Scientist: The target is large ribosomal subunit protein bL21.
Target sequence: MYAIVRSGGRQHKVAVGDVLEIDKVAAEAGSELRLQPLLLVDGESVTSDLDSLSKVSVTAEVIAETKGPKIRILKFKNKTGYRKRQGHRQRHTQVKVTGIES
Starting nanobody, numbered sequentially along the chain: QVQLVESGGGLVQAGGSLRLSCAASGRSISDYDMAWFRQAPGKEREFVAAVLRNFIEAYADSVKGRFTISRDNAKNTVFLQMNSLKPEDTAVYYCAAAEYPYRYDSEESYDYWGQGTQVTVSS

The predicted pose of the binder on its target:
């Protein structure tokens, strides 16, 4: 059994026990969050209609705040030929899926 | 800045249901984390539920399984479906919005507040 859940503009395939990273949320470690289900798959059963999905609960526990990898973006300017480095790190919240209930 | 107006409160028997609405104006709620808080007479205001801009939901332990928060960004509205109501749920319910909360369950994180709607649950 797994669900497809929405977090912002992204979708995640999750099962109980999975760990995933979502965009940062203002939550402490140990907080329980509910993820919005878009699809539930249980064997051959597929649930995609809004009324049935409203009964589905996908729960997750906050583990930690994490930083994504530092991404270096190399840029070249034609006249100088110089390289420009830019550091970028997005903050994430790491969560563990604790339940998928219907 | 965003303005928030709650509606849907009233008197209901224990075990009953109510649906609260929070209509926002001035700005789109798509850029805000939204929450409901409540304050019973003689008590501090307490967190009820939040729905973050990324559609993550969180609930106070006292309402888990009974209350459901949702948001409709196209209608600029937040809802609180309250089922299996108890006399202990009697309070003024406030809608709140935050641009940059540091904690979703802290009233200090929320910059904008409605005037509240009264919910009374009789036994």
């Amino acid at each position: 059994m797994y669900a497809i859940v929405r977090s912002g503009g992204r979708q995640h395939k999750v099962a109980v026990g999975d760990v995933l990273e979502i965009d940062k949320v203002a939550a402490e470690a140990g907080s329980e969050l509910r993820l919005q289900p878009l699809l539930l798959v249980d064997g051959e059963s597929v649930t995609s209609d809004l009324d049935s999905l409203s009964k589905v609960s996908v729960t997750a526990e906050v583990i930690a705040e994490t930083k994504g990898p530092k991404i270096r973006i190399l840029k070249f300017k034609n006249k100088t030929g110089y390289r420009k480095r830019q550091g970028h790190r997005q903050r994430h919240t790491q969560v563990k899926v604790t339940g998928i209930e219907s | 800045q965003v303005q928030l107006v709650e509606s849907g409160g009233g008197l209901v028997q224990a075990g009953g249901s109510l649906r609260l609405s929070c209509a926002a104006s001035g700005r789109s709620i798509s850029d805000y984390d939204m929450a409901w808080f409540r304050q019973a007479p003689g008590k501090e205001r307490e967190f009820v539920a939040a729905v973050l801009r990324n559609f993550i939901e969180a609930y106070a332990d006292s309402v888990k399984g009974r209350f459901t928060i949702s948001r409709d960004n196209a209608k600029n509205t937040v809802f609180l479906q309250m089922n299996s109501l108890k006399p202990e749920d009697t309070a003024v319910y406030y809608c709140a919005a935050a641009e940059y909360p540091y904690r979703y369950d802290s009233e200090e994180s929320y910059d904008y507040w409605g005037q509240g709607t009264q919910v009374t649950v009789s036994s």
Nothing here has been measured at the bench; the structures and the effects on binding are all computational predictions. The first mutant carries N54→D and F55→R, neighbours in CDR2. How does it do?

Colleague: It comes out behind in the prediction, by a plain margin, so the starting design remains the working design. N54 makes a backbone H-bond to target G8, and F55 packs against target R6. In the mutant, D54 only comes near S7, G8 and Q36, while R55 leaves R6 and lies against Q36. I56 also loses I22, and P101 loses A26, though Y104 gains A26. My inference is charge: R55 and target R6 are both positive and should repel.

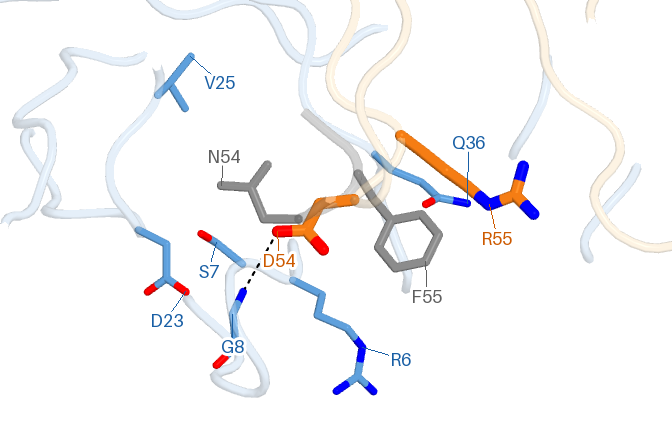
N54→D and F55→R in close-up, with the old side chains gray, the new ones orange and target residues including R6, G8 and Q36 blue. These views use one predicted model apiece and draw its polar contacts as dashes; a bond that most other predictions lack is treated as absent in the text.

Scientist: Next, I56→V in CDR2 with S106→L in CDR3. What happens?

Colleague: This mutant is predicted to bind better, and both substitutions go into the working design. I56 packs on target I22, L33 and L35, a greasy patch on the strands. V56 keeps L33 and L35 and touches V25, but gives up I22. Position 106 has no steady contact with the target before or after. The contacts don't explain the gain, and the pair can't be separated here.

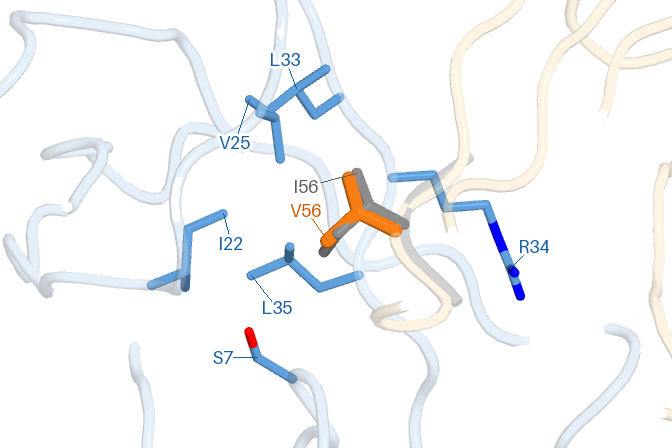
I56→V in close-up, with target residues including I22, V25, L33 and L35.

Scientist: Now A58→E, at the end of CDR2, and R103→T in CDR3. Does the working design change?

Colleague: No. The mutant is inferior by the score, and by a lot. A58 sits close to target E32 and L33 without really packing, whereas R103 lies on target E28 and forms a salt bridge with it. The model doesn't settle on a reliable placement for the mutant, so its new contacts can't be read. Charge is the likely trouble: T103 cannot pair with E28, and E58 would bring a negative charge towards E32.

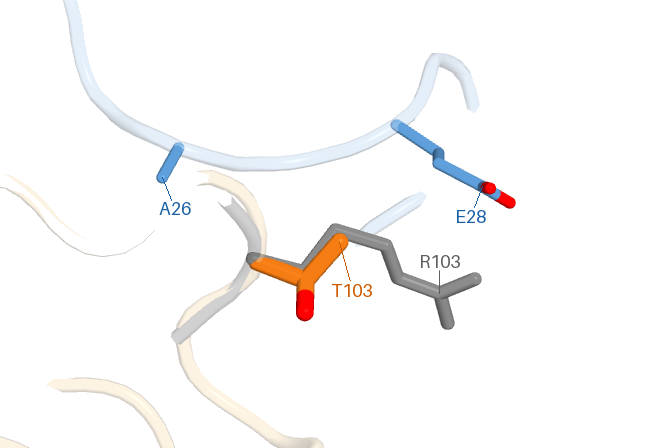
R103→T laid onto the earlier design's pose, with target residues A26 and E28.

Scientist: Then two CDR2 substitutions, L52→F and N54→Q. Better or worse?

Colleague: Better: the pair is expected to enhance affinity, and both are carried forward. F52 packs on target V25, just as L52 does. The visible change is at 54. N54 has its backbone H-bond to G8 and a side-chain H-bond to the backbone of D23. Q54 keeps both, adds a side-chain H-bond to the backbone of K24, and packs on S7 and G8. I infer that the longer side chain reaches more of the target, though F52 may contribute too.

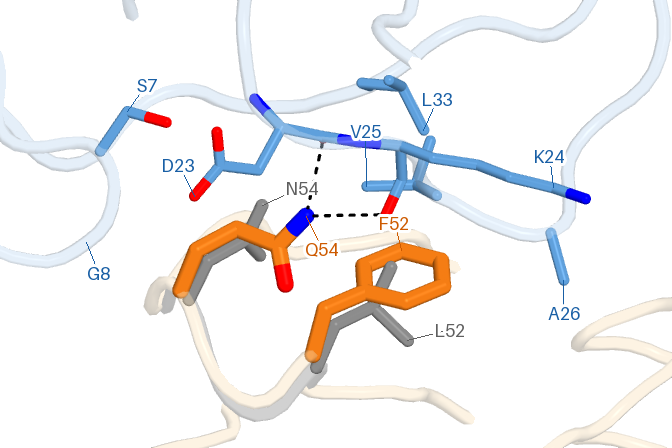
L52→F and N54→Q in close-up, with target residues including G8, D23, K24 and V25.

Scientist: What about F55→S with E57→R, also in CDR2?

Colleague: That mutant is predicted to bind much more weakly, so the working design stands. F55 covers target R6. E57 does three things at target R34: a backbone H-bond, side-chain packing and a salt bridge. No dependable arrangement emerges for the mutant. A reasonable inference is that R57 would set one positive charge against another at R34, while S55 is too small to replace the phenyl ring.

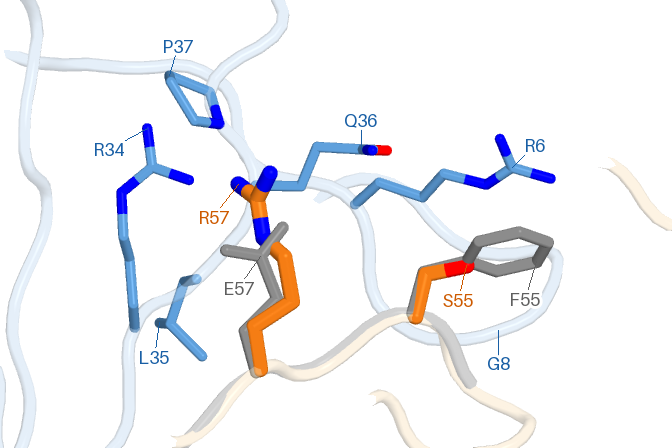
E57→R and F55→S laid onto the earlier design's pose, with target residues including R6, R34 and Q36.

Scientist: The next mutant returns F52 to L and changes Q54→E. Where does it land?

Colleague: Far behind in the prediction, and it is set aside. Q54 holds G8 through its backbone and the backbones of D23 and K24 through its side chain; F52 rests on V25. The model is unsure how this mutant docks, so what replaces those contacts is unknown. L52 is at least workable in the starting design. E54 is similar in size to glutamine but negatively charged, which probably suits a site beside target D23 poorly.

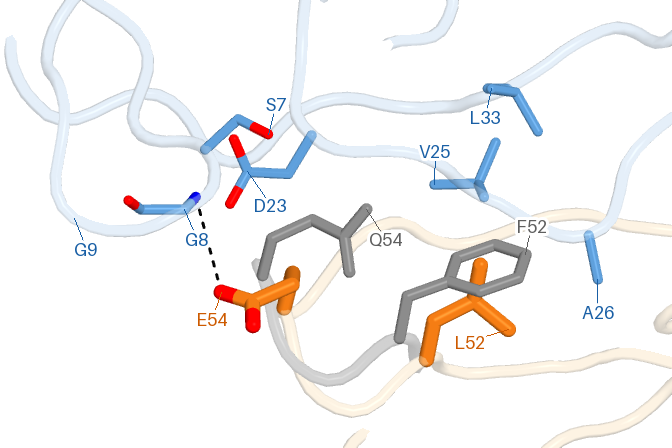
Q54→E and F52→L in close-up, with target residues including G8, D23, V25 and L33.

Scientist: And Q54→L together with F55→Q?

Colleague: It is predicted to bind far worse, leaving the working design unchanged. L54 still packs on target G8 and D23, but the H-bonds at this position are gone. Q55 gives up R6 and only skirts R34 and Q36. Extra packing by F52 on A26 and by V56 on V25 doesn't rescue the mutant. Leucine's side chain is nonpolar and cannot H-bond, which may account for part of the loss.

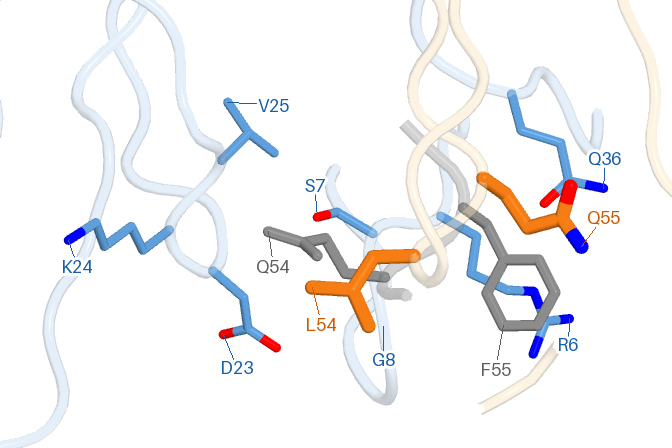
Q54→L and F55→Q in close-up, with target residues including R6, G8, D23 and Q36.

Scientist: Now V56→I, restoring the starting residue, plus Y102→V in CDR3. What does the prediction say?

Colleague: It is superior by the score, and both substitutions join the working design. V56 packs on target L33 and L35; I56 keeps those and regains I22. At 102, tyrosine and valine alike merely graze A26. The likeliest reason is that isoleucine's larger side chain fills the greasy patch better, but Y102→V could also matter.

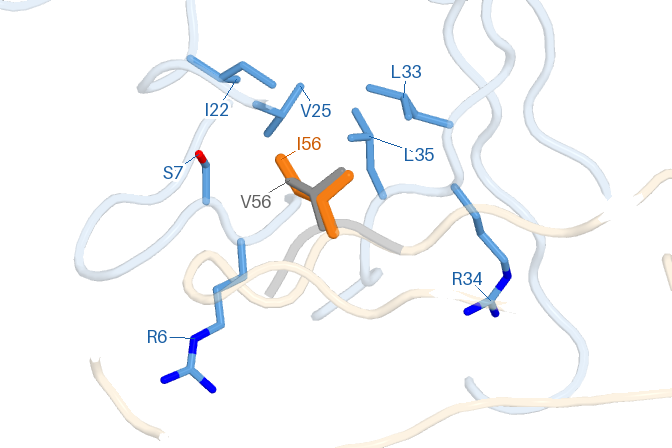
V56→I in close-up, with target residues including I22, L33 and L35.

Scientist: Suppose I56 goes to V again, this time with E57→I.

Colleague: That is expected to reduce affinity, plainly though not drastically, so I56 and E57 stay. V56 loses I22 again and touches V25 instead. I57 keeps the backbone H-bond to target R34 and still packs on it, but the salt bridge disappears. An uncharged side chain can't pair with R34, which fits the drop, although the change at 56 may share the blame.

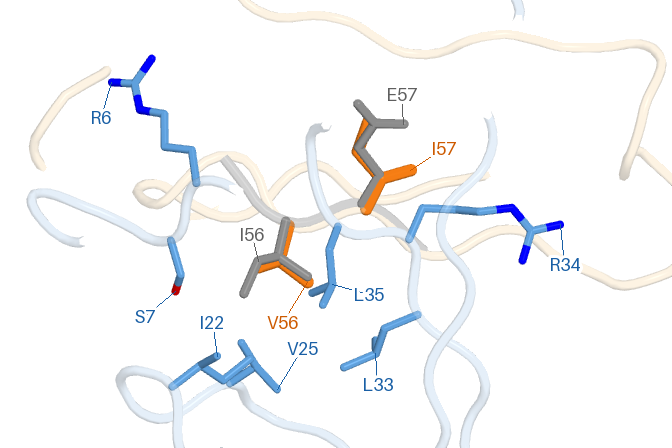
I56→V and E57→I in close-up, with target residues including I22, V25, L33 and R34.

Scientist: How about F55→L and I56→R?

Colleague: The mutant is much inferior by the score and isn't kept. F55 packs on target R6, and I56 sits among I22, L33 and L35. With both changed, no trustworthy pose comes out, so the new contacts stay unknown. I infer that R56 is the wrong character for its surroundings: a charged side chain facing a nonpolar patch.

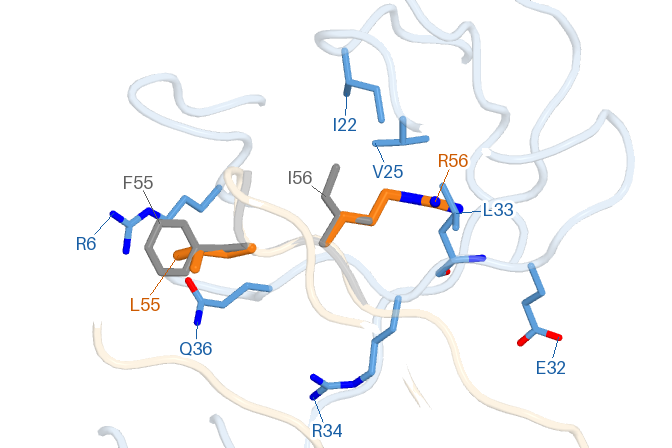
I56→R and F55→L laid onto the earlier design's pose, with target residues including R6, I22, L33 and R34.

Scientist: Two phenylalanines become tyrosines next: F52→Y and F55→Y. A mild change?

Colleague: Not in the prediction: the mutant falls far behind, and both phenylalanines remain. Yet the contacts look healthy. Y52 still packs on target V25 and adds a side-chain H-bond to the backbone of A26. Y55 still packs on R6. The listed contacts give no reason for so large a loss, and nothing here tells us which tyrosine does the harm.

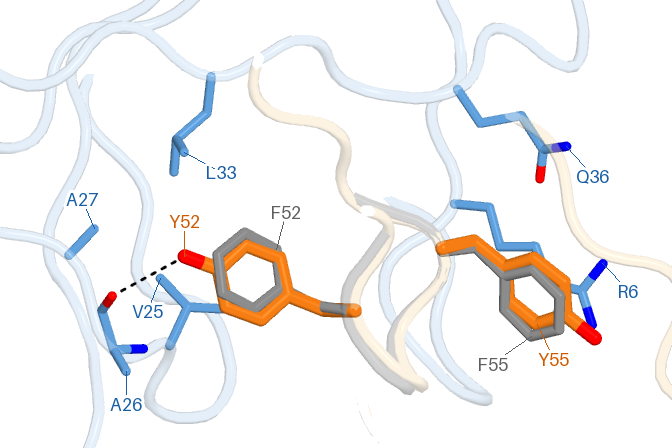
F52→Y and F55→Y in close-up, with target residues including R6, V25 and A26.

Scientist: Then A58→Y with Y59→D, at the end of CDR2.

Colleague: It is predicted to bind far more weakly, and the working design holds. A58 lies near target E32 and L33, and Y59 packs on R34. The mutant's own placement is too uncertain to interpret. Size is a plausible problem: tyrosine is much bulkier than alanine, and position 58 is already close to the target.

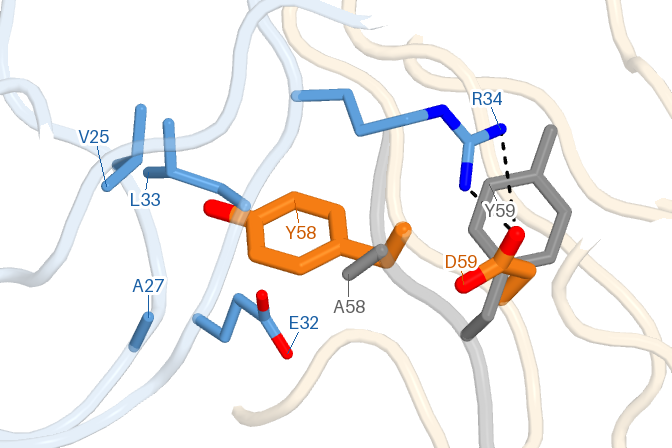
A58→Y and Y59→D in close-up, with target residues including E32, L33 and R34.

Scientist: What if I56 and E57 both become Y?

Colleague: Affinity is expected to fall sharply, so neither is adopted. Y56 gains an H-bond to target S7 and packs on S7, I22, V25 and L35, but loses L33. Y57 keeps its backbone H-bond to R34 and packs on R34 and Q36, without the salt bridge. Nearby, F52 picks up L33 while Q54 loses its H-bond to D23's backbone. More contacts don't mean a better design here; the missing charge pair with R34 is one likely cost.

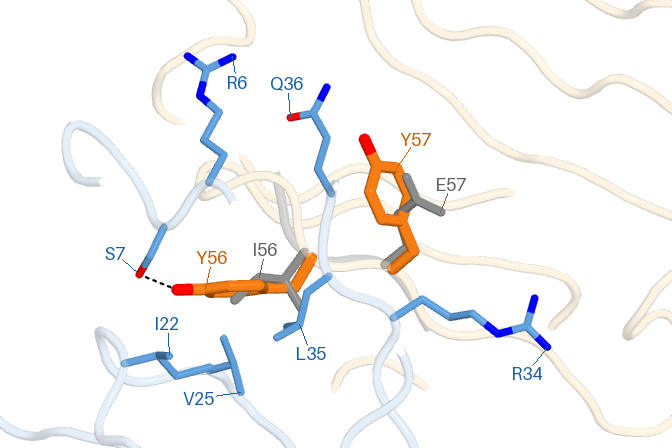
I56→Y and E57→Y in close-up, with target residues including S7, I22, R34 and L35.

Scientist: Next, Y59→D in CDR2 and P101→R in CDR3?

Colleague: Much worse in the predicted binding, and the working design is kept. D59 swaps packing on target R34 for a salt bridge with it. R101 stops packing on A26 and makes a side-chain H-bond to the backbone of K24. Both newcomers find polar partners, yet the mutant loses. Perhaps these don't repay the lost packing of the tyrosine ring and the proline.

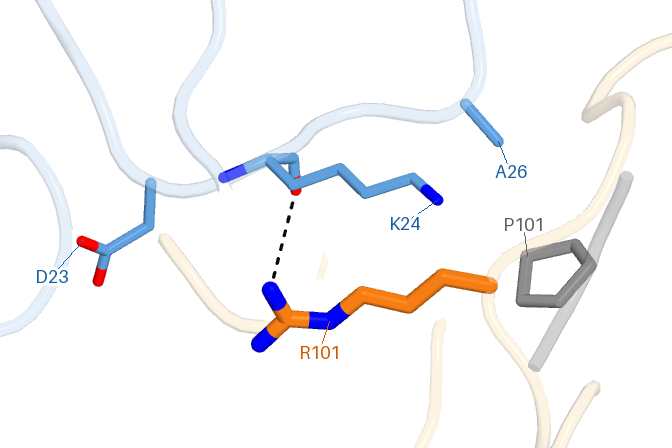
P101→R in close-up, with target residues D23, K24 and A26.

Scientist: And E57→I with Y59→L?

Colleague: This one comes out behind, plainly rather than heavily, and is dropped. I57 again keeps the backbone H-bond and packing at target R34 but not the salt bridge. L59 only brushes R34, where Y59 packs firmly. I read this as a weaker hold on R34, since neither new side chain offers a charge or an aromatic ring.

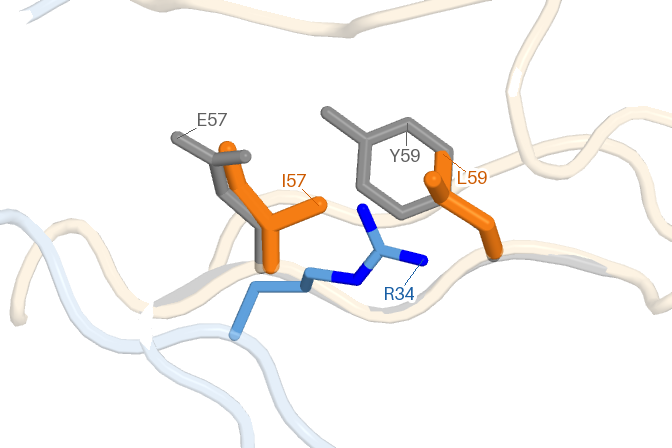
E57→I and Y59→L in close-up, with target residue R34.

Scientist: Try methionine at two places, F55→M and I56→M.

Colleague: The mutant is predicted to bind much worse, so F55 and I56 stay. M55 lets go of target R6 and merely approaches Q36. M56 keeps I22 and L35 but loses L33, which F52 picks up. Q54 also loses its H-bond to D23's backbone. Methionine is greasy but has no aromatic ring, which may be why it doesn't replace F55 on R6.

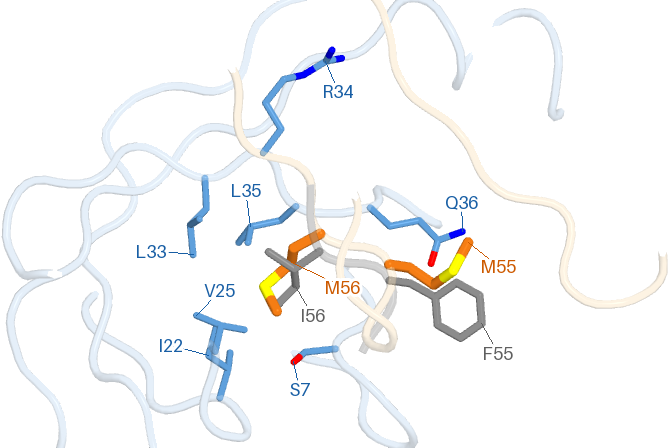
I56→M and F55→M in close-up, with target residues including I22, L33, L35 and Q36.

Scientist: Now Q54→Y and E57→A.

Colleague: Inferior by the score, by a wide margin, and not carried forward. Y54 packs on target G8 and D23 but loses S7 and all of Q54's H-bonds. A57 retains only the backbone H-bond to R34. Alanine is too short and has no charge to hold R34, a probable contributor alongside the losses at 54.

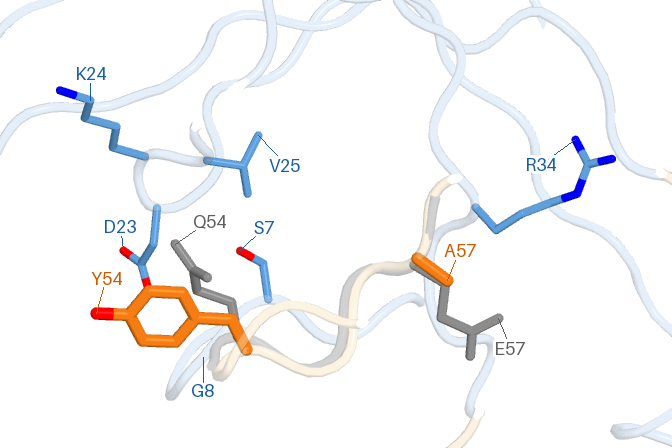
Q54→Y and E57→A in close-up, with target residues including S7, G8, D23 and R34.

Scientist: F52→L once more, now with V102→E in CDR3?

Colleague: It falls well behind in the prediction, and the working design is unchanged. L52 packs on target V25 as F52 does, and E102 stays as loosely placed near A26 as V102. Y104 gains L33, while P101 loses A26. Those shifts are too modest to explain such a large drop, and the pair doesn't show which substitution causes it.

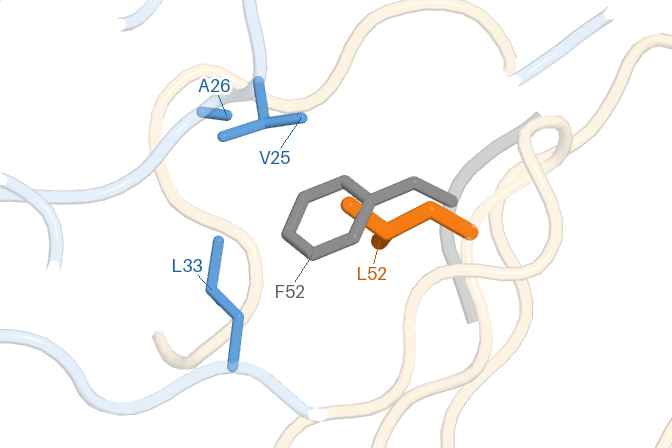
F52→L in close-up, with target residues V25, A26 and L33.

Scientist: And I56→F with V102→L?

Colleague: Predicted affinity drops heavily, so this is rejected too. F56 packs on target S7, I22, V25 and L35 but gives up L33, which F52 takes over. Y59 loses its packing on R34. L102 stays at the fringe of A26, like V102. The bulkier ring at 56 may be disturbing its neighbours.

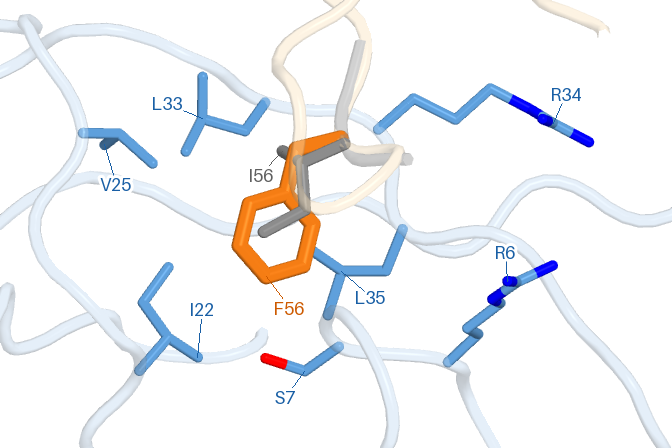
I56→F in close-up, with target residues including S7, I22, L33 and L35.

Scientist: So which design finishes best?

Colleague: The mutant that brought in V56→I and Y102→V. Relative to the start it carries L52→F, N54→Q, Y102→V and S106→L, with I56 back to its original residue. It is predicted to bind far better than the starting design.
Final sequence: QVQLVESGGGLVQAGGSLRLSCAASGRSISDYDMAWFRQAPGKEREFVAAVFRQFIEAYADSVKGRFTISRDNAKNTVFLQMNSLKPEDTAVYYCAAAEYPVRYDLEESYDYWGQGTQVTVSS

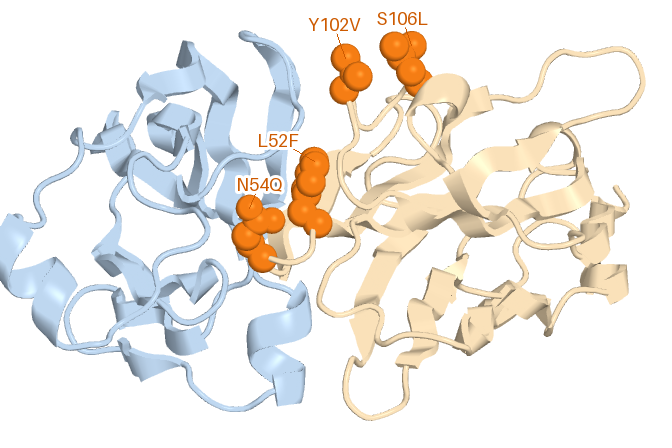
The whole final complex, with the target pale blue, the binder pale orange and the side chains that differ from the start as orange spheres.

Scientist: What does this target want from a binder?

Colleague: The predictions favor a CDR2 that matches each part of the site. Because the substitutions came in pairs, the blame at any single position stays provisional.

Position 54 favors a neutral, H-bonding side chain long enough to reach the backbones of D23 and K24. Q54 does this; acidic, greasy and aromatic replacements all sit in losing mutants. Position 55 favors phenylalanine on R6, and every replacement tried there loses, even tyrosine. Position 56 wants a compact, branched, greasy side chain against I22, L33 and L35. Isoleucine looks best and valine is workable, while arginine, methionine and large rings appear in heavy losses.

At R34, keep E57 for its charge and Y59 for its packing. Position 52 favors a greasy residue on V25, with phenylalanine in the best design. Leave A58 small.

In CDR3, keep R103 opposite E28 and P101 on A26. Y104, with its backbone H-bond to A26, and K64, paired with E32, are untested but worth preserving. The benefits of V102 and L106 remain unexplained.

Above all, avoid putting positive charge against R6 or R34, burying charge in the greasy patch, or trading a well-fitted contact for a merely larger number of them.